The starting design was a 94-residue minibinder that laid a four-stranded sheet and two helices against a thioesterase domain-containing protein from Robiginitomaculum sp. All structures and binding effects described here were computed, not observed.

Target: MTDRFAKAARDGTTHVDGFNQISQGLLPGHMGIEFTHMEPDRIEAFLQIEQHHLNPSGFLHGGTVVSLADTLAGYATVINLPEGATGFTTIELKTNFLSTAANGKLFGRAKPLHIGRSTQVWDVETWREADQKITAHFRCTQMVFFAKG

Starting design: GAQVVAIASDPVLQADLERVRRELRERYPGEGDLRVILLARSLDPDPEDPAEVLLVVIRQRKGKRAAVYPEILRRSELRAEDVAILIDAYLARN

Here is the predicted structure of the unmutated complex.
């Protein structure tokens, strides 16, 4: 065990692989969400649009777009949790759908509006591959939990 | 000292994570720009090692880009001394 960790530390890992791996078998993995960038103030991911992402009209289901954005904001929250935090929950989210897509990749980027001890607020923009037009703007408020003293 | 956060939805895992959190915090008393996150989830049963833990090591120095270093651990690999090997290697690079 100790030898494995020493070897892993020498060999390194990629910045996003652990996030993608832990998502498998859960909603982000089922939606095909793949992280491509992880910094405390910038988290990026995409999904390849497939038939199961679409509504009956043949365009992105609003829930698909929200799933990408909420996933980005959730992981962004986790990597920015303060000392003593035991978890968090989303108390509010809102999405304005500004355009849509039917194929190609859907991209998202999360940036912080507020990172406090008790709350965090995250903005996410999504855009489509073809012309990079913004498809949605999402904002959520996270409440951070702490152990009772 | 280092900011160490431990999150598990499973109470059995939470005790293990809390012990490791305390030990890691003690090992890095002067590392105020270091954040370590342990996020445990229970997977469908593997009686031998039923949980995955995402280790994320982050160092945020003033005026520099923060680096994020994720690693997947099994519960059987969750010991402060072993995790410290990974943290120390990360700190040496960054």
């Amino acid at each position: 065990m100790t030898d494995r960790f020493a070897k892993a530390a020498r060999d390194g890992t990629t910045h996003v692989d652990g996030f993608n791996q832990i998502s498998q078998g859960l909603l982000p993995g089922h939606m095909g969400i793949e992280f491509t960038h992880m910094e405390p103030d910038r988290i990026e991911a995409f999904l390849q649009i497939e038939q199961h992402h679409l509504n009956p009209s043949g365009f992105l289901h609003g829930g698909t777009v929200v799933s990408l954005a909420d996933t980005l904001a959730g992981y962004a929250t986790v990597i920015n949790l303060p000392e003593g935090a035991t978890g968090f929950t989303t108390i509010e989210l809102k999405t304005n759908f500004l355009s849509t897509a039917a194929n190609g990749k859907l991209f998202g980027r999360a940036k912080p509006l507020h990172i406090g001890r008790s709350t965090q607020v995250w903005d996410v923009e999504t855009w489509r591959e073809a012309d990079q037009k913004i498809t949605a703007h999402f904002r959520c408020t996270q409440m951070v939990f702490f152990a009772k003293g | 000292g280092a900011q160490v956060v431990a999150i598990a939805s499973d109470p059995v895992l939470q005790a293990d994570l809390e012990r490791v959190r305390r030990e890691l915090r003690e090992r890095y008393p002067g590392e105020g720009d270091l954040r370590v996150i342990l996020l445990a989830r229970s997977l469908d049963p593997d009686p031998e090692d039923p949980a995955e833990v995402l280790l994320v090591v982050i160092r945020q120095r003033k005026g520099k880009r923060a680096a994020v270093y994720p690693e997947i651990l099994r519960r059987s690999e969750l010991r402060a001394e072993d995790v410290a090997i990974l943290i120390d290697a990360y700190l040496a690079r960054n």

The binder's middle strands covered a hydrophobic patch around target F19, I22 and I79. Its first strand ran beside target L81 to G87, while its last helix rested on target F5 and A9.

The first trial, I7R, replaced an isoleucine lying against target L81, T86 and G87. Set against the starting design, the variant was predicted to be a far weaker binder. It could not be placed reliably, probably because a long, charged side chain suits this partly nonpolar site poorly.

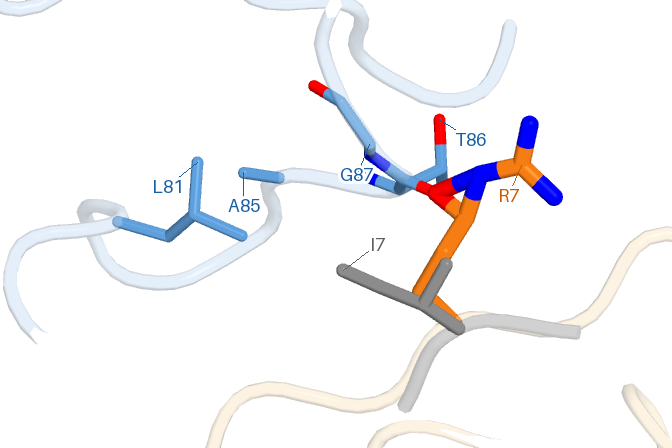
I7R near target L81, A85, T86 and G87, with the old side chain gray, the new one orange and target residues blue. Only one of the repeated predictions is pictured each time, with dashes for its possible hydrogen bonds; only those that persist from model to model count as bonds in the text.

E77D shortened a loop glutamate that touched target M1 and formed a salt bridge with target R4. Predicted binding remained comparable. The aspartate made no lasting target contact, suggesting that the bridge was dispensable.

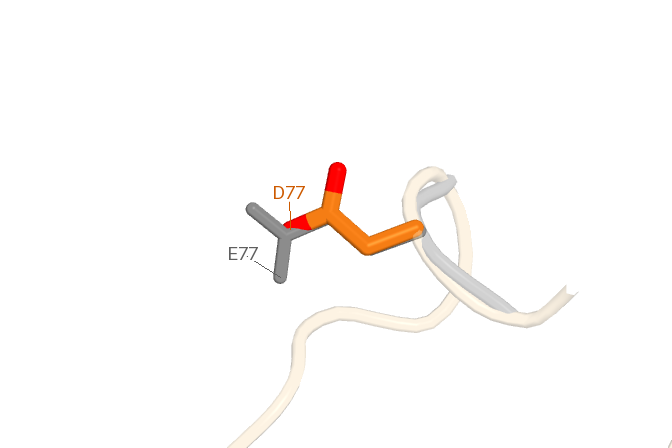
E77D, with the old binder overlaid on the new pose and no target residue close enough to draw.

L54Q replaced a third-strand leucine resting on target G18, F19 and I22. Versus the current lead, still the starting design, it was predicted to bind worse. Of those partners the glutamine kept only I22, and its polar amide probably covered the hydrophobic patch less well.

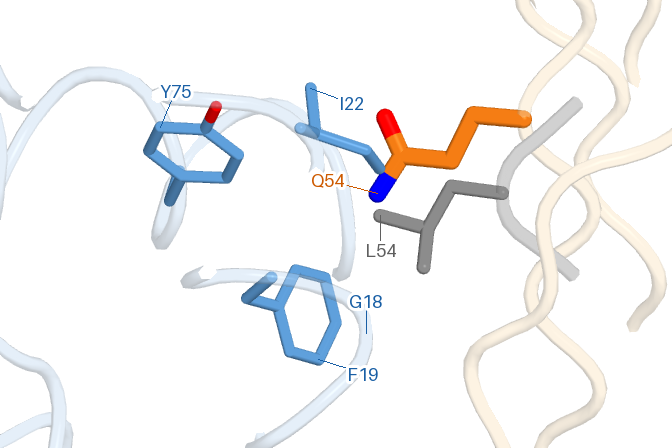
L54Q near target G18, F19, I22 and Y75.

L78I altered a loop leucine with no persistent target contact. Predicted affinity went up, and the variant became the current lead. The isoleucine also stayed clear of the target, so contacts did not explain the gain.

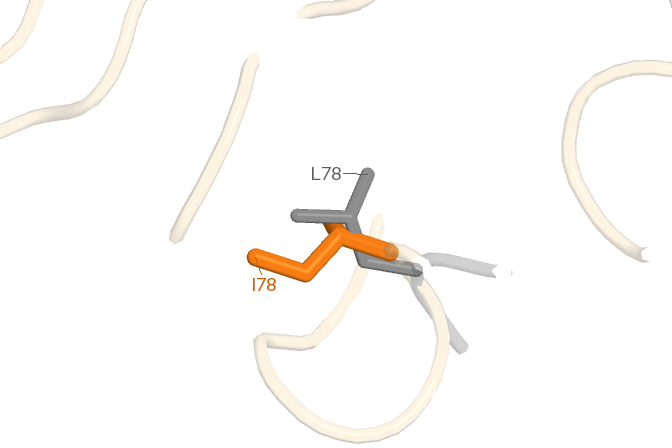
L78I, with no target residue close enough to draw.

The next trial combined Q3A, L54M and I72E. Binder Q3 had grazed target P82 and E83, L54 had covered target G18, F19 and I22, and I72 had touched target G18, Q21 and I22. The variant was a weaker predicted binder than the current lead. The alanine met target E83, the methionine lost target G18, and the glutamate traded its predecessor's contacts for a backbone hydrogen bond with target R4. Reduced nonpolar coverage may have hurt, but this trial could not apportion the loss.

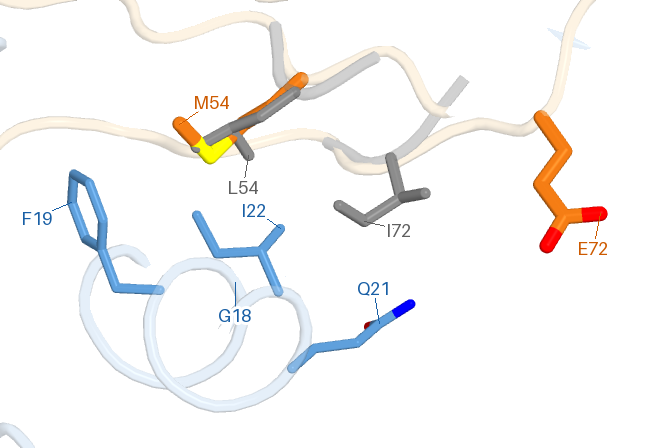
L54M and I72E near target G18, F19, Q21 and I22.

G30D, I58Y and Y69H came together. Binder G30 had no regular partner, I58 lay against target I79, and Y69 now touched target A8. Modelled binding improved, and all three were carried forward. The aspartate stayed off the target and the histidine met target T13. The tyrosine at 58 spanned target P40 and I79 and hydrogen-bonded to the latter's backbone. A ring with a polar tip plausibly suits that spot, though no replacement was tested alone.

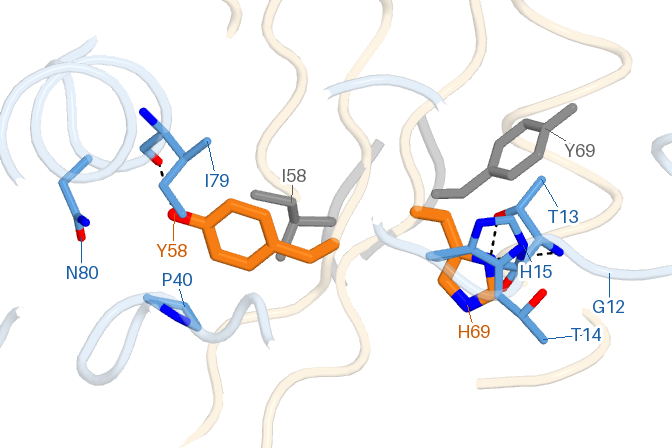
Y69H and I58Y near target T13, P40 and I79.

L54M was then tried alone, on the leucine covering target G18, F19 and I22. Versus the current lead, it was expected to bind far worse. The methionine again kept F19 and I22 but lost G18. Together with L54Q, this suggested that leucine's compact, branched shape mattered as well as its hydrophobicity.

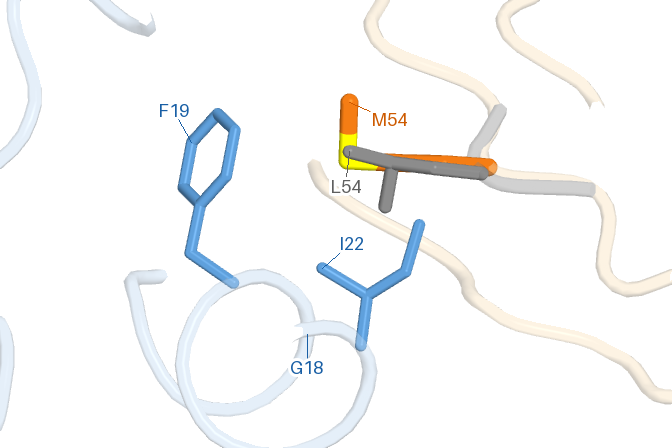
L54M near target G18, F19 and I22.

R65M replaced a loop arginine that touched target E39 and sat near the like charge of target R42. Computed affinity fell. The methionine reached target F19, M38, E39, P40 and I79, but binder Q60 and A66 lost target P40, and binder V68 lost target F19. Its new contacts may have come at its neighbours' expense, and it gave up a charge complementary to target E39.

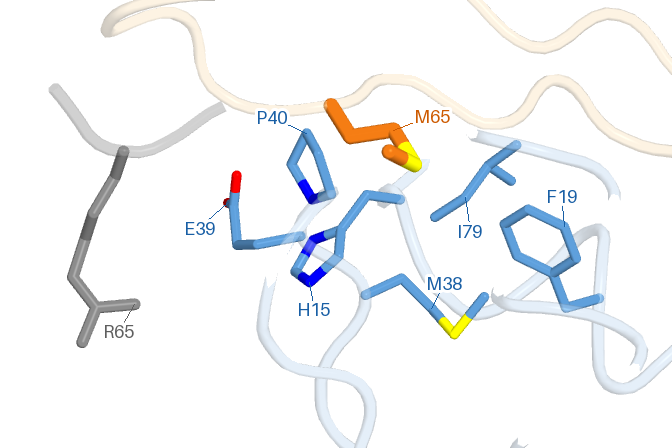
R65M, with the old binder overlaid on the new pose, near target F19, M38, E39, P40 and I79.

V4A trimmed a first-strand valine whose backbone hydrogen-bonded to target E83. The variant was predicted to be a far weaker binder than the current lead. No dependable pose emerged. Alanine can make the same backbone bond, so valine's stronger preference for strands may have been what mattered.

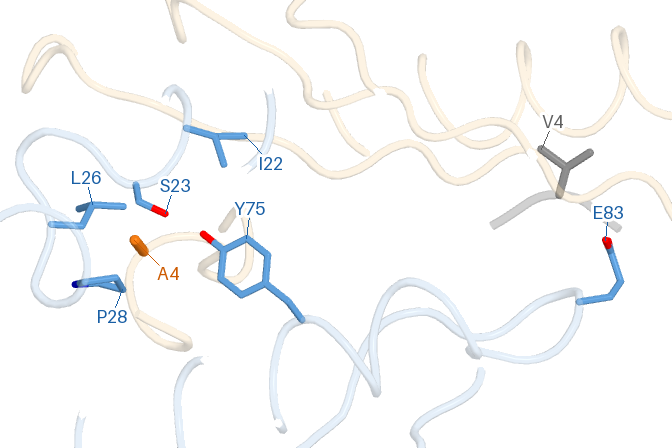
V4A, overlaid on the earlier design's pose, near target I22, S23, L26 and E83.

R41A removed an arginine that touched target I22 and hydrogen-bonded to the backbone of target I22 and Q24. Predicted binding deteriorated. The alanine still touched I22 but made neither bond, suggesting that arginine's reach to those backbone carbonyls was useful.

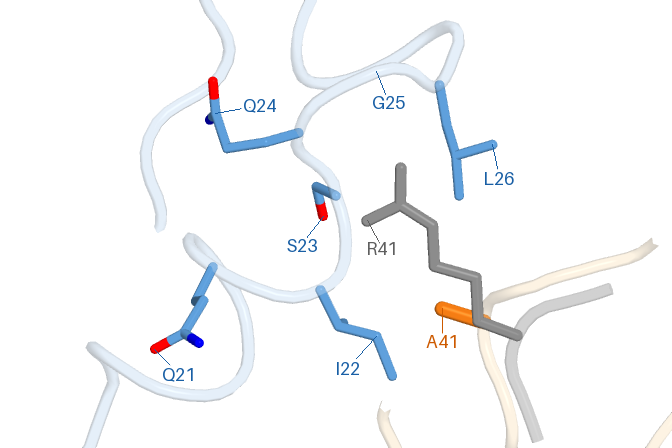
R41A near target I22, Q24 and L26.

I7E returned to the isoleucine against target L81, T86 and G87. Versus the current lead, it was modelled to bind far worse. As with arginine, the pose was too uncertain to read. Both charges had now fared badly, pointing to a need for a nonpolar side chain.

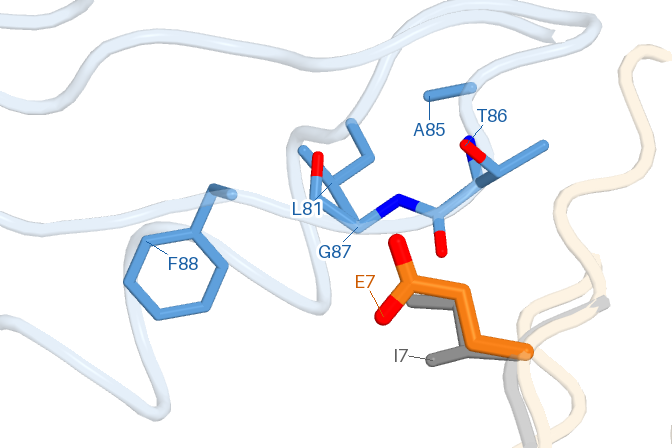
I7E, overlaid on the earlier design's pose, near target L81, T86, G87 and F88.

A66Q enlarged a loop alanine resting on target P40. Predicted affinity dropped. The glutamine kept P40 and gained a backbone hydrogen bond with target E39, but binder Q60 lost its contact with P40. The extra bulk may have crowded this corner.

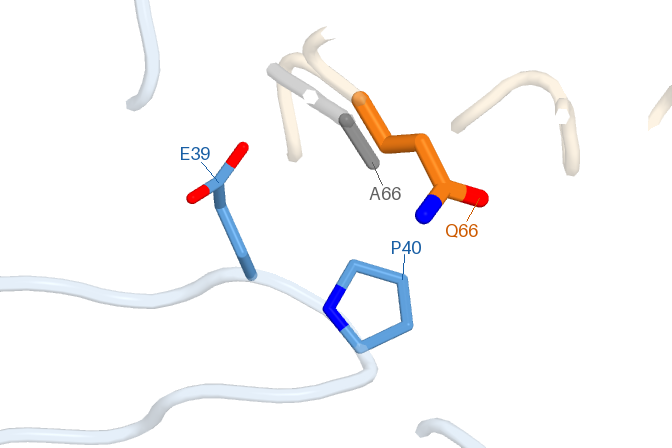
A66Q beside target E39 and P40.

E77I replaced the glutamate that now paired with target R4 and touched target F5. Set against the current lead, the variant was a far weaker predicted binder. The isoleucine held no target contact, and binder Y58 lost target I79. Since aspartate had been tolerated without the salt bridge, the loop probably favored an acidic or polar residue for other reasons.

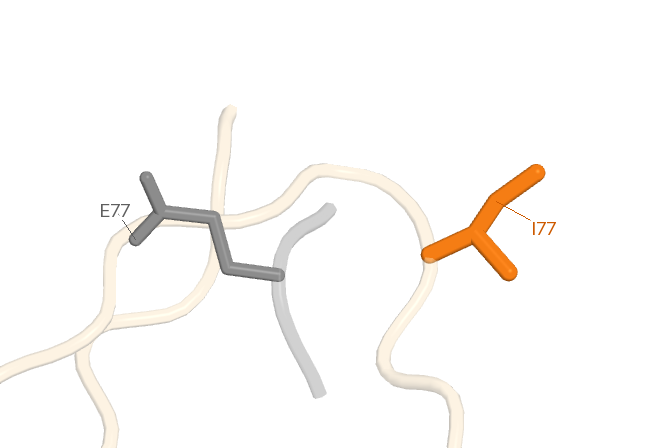
E77I, with the old binder overlaid on the new pose and no target residue close enough to draw.

R93Y changed a last-helix arginine that hydrogen-bonded to the backbone of target R10. Modelled binding stayed about level, and the replacement was not kept. The ring lay against target A9 and R10, perhaps making up for the lost bond.

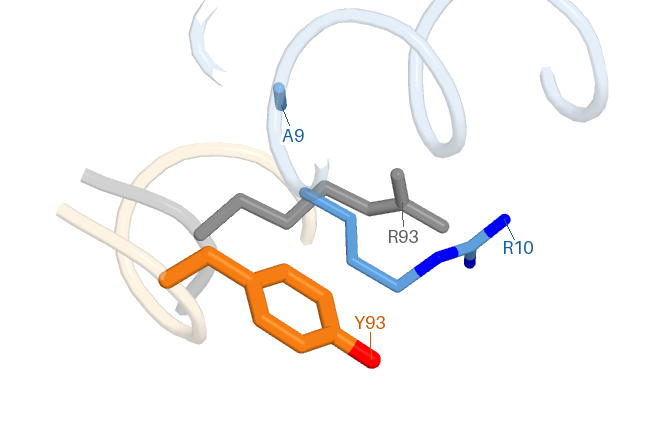
R93Y, with the old binder overlaid on the new pose, beside target A9 and R10.

H69Y, L73E and E77F were tried together. Binder H69 had touched target T13, L73 had brushed target R4 and F5, and E77 had paired with R4 and touched F5. Versus the current lead, the combination was predicted to bind far worse. The tyrosine met target A8 and T13, the new glutamate met target F5, and the phenylalanine found no stable partner. A hydrophobic residue at 77 echoed E77I, although the other replacements may have contributed.

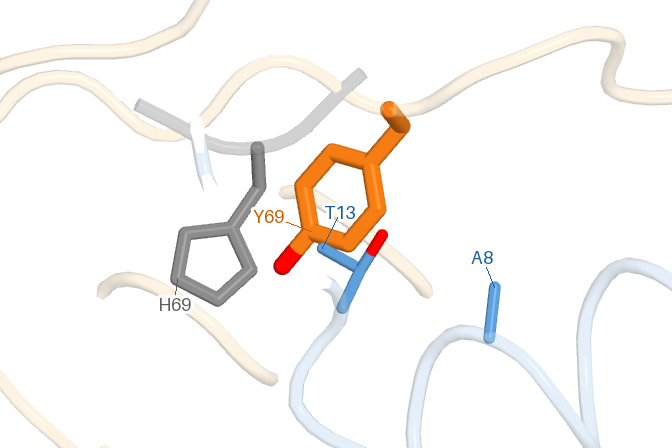
H69Y, with the old binder overlaid on the new pose, near target A8 and T13.

V5F enlarged a first-strand valine nestled against target L81 and A85. Computed affinity fell sharply. The model gave no trustworthy placement, and the ring was probably too large for the space beside that target loop.

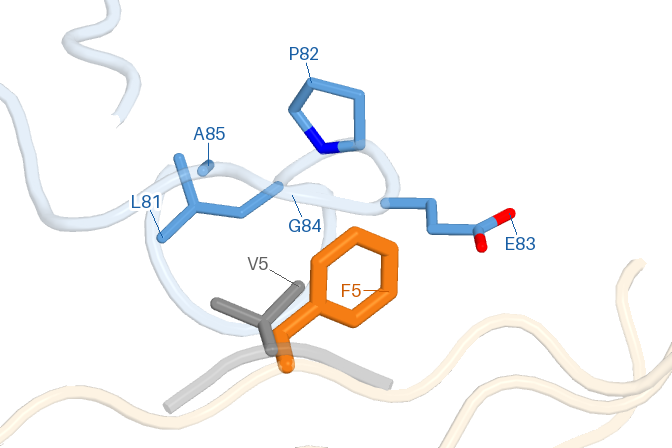
V5F near target L81, P82, E83, G84 and A85.

R59Y replaced a third-strand arginine with no consistent target contact. The variant was predicted to be a stronger binder and became the current lead. The tyrosine had no steady partner either, but binder L39 gained target F19, I22 and V78, while binder L54 lost target G18 and F19. The benefit was probably indirect, perhaps from a reseating of the sheet.

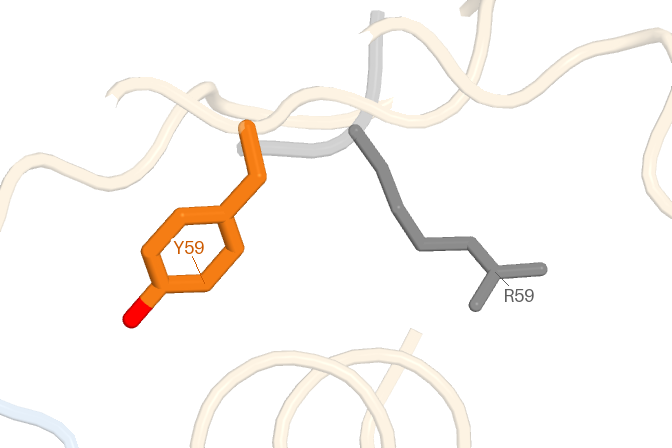
R59Y, with the old binder overlaid on the new pose and no target residue close enough to draw.

A67P altered a fourth-strand alanine that only skimmed target T14. Predicted binding deteriorated greatly. The proline skimmed T14 too, but binder Y58 lost its hold on target M38, and binder A66 lost its backbone hydrogen bond with target E39. Proline's rigid ring and missing amide hydrogen probably distorted the start of the strand.

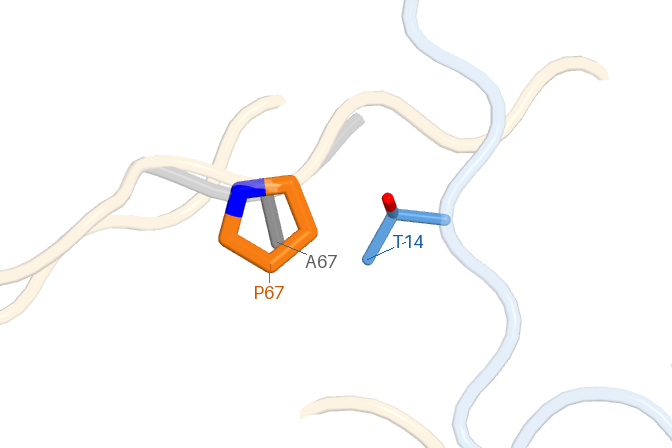
A67P beside target T14.

The best design overall carried G30D, I58Y, R59Y, Y69H and L78I. It had a confidently modelled interface and was predicted to bind far better than the start.

Final design: GAQVVAIASDPVLQADLERVRRELRERYPDEGDLRVILLARSLDPDPEDPAEVLLVVYYQRKGKRAAVHPEILRRSEIRAEDVAILIDAYLARN

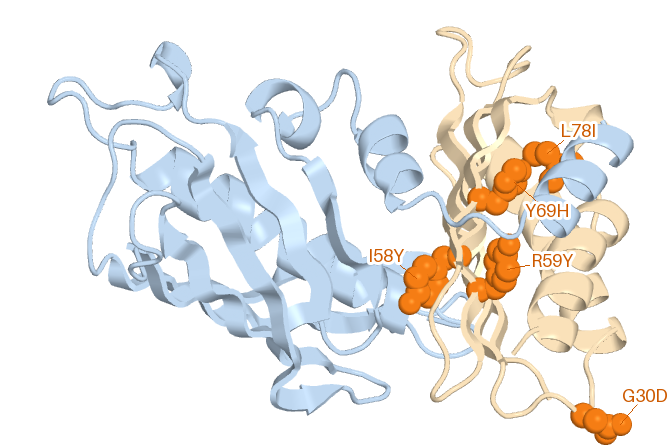
The final complex, with the target pale blue, the binder pale orange and side chains that differ from the start as orange spheres.

For this target, the predictions favor compact, branched, nonpolar residues at binder V4, V5 and I7, along the target stretch from L81 to T86. They favor hydrophobic cover over target F19, I22 and I79, supplied in the final design by binder I37, L39, L54, V56 and Y58. Leucine was preferred at 54, while the evidence for tyrosine at 58 came only from a combined trial.

Around that core, they favor binder R41 reaching the target backbone at I22 and Q24, binder R65 near target E39, a small residue at 66 and an acidic one at 77. Position 93 accepted arginine or tyrosine. Binder Y59 and I78 raised predicted binding without steady contact, so positions off the interface also deserve attention. The models disfavor charge at 7, alanine at 4, an aromatic ring at 5, proline at 67 and a hydrophobic residue at 77.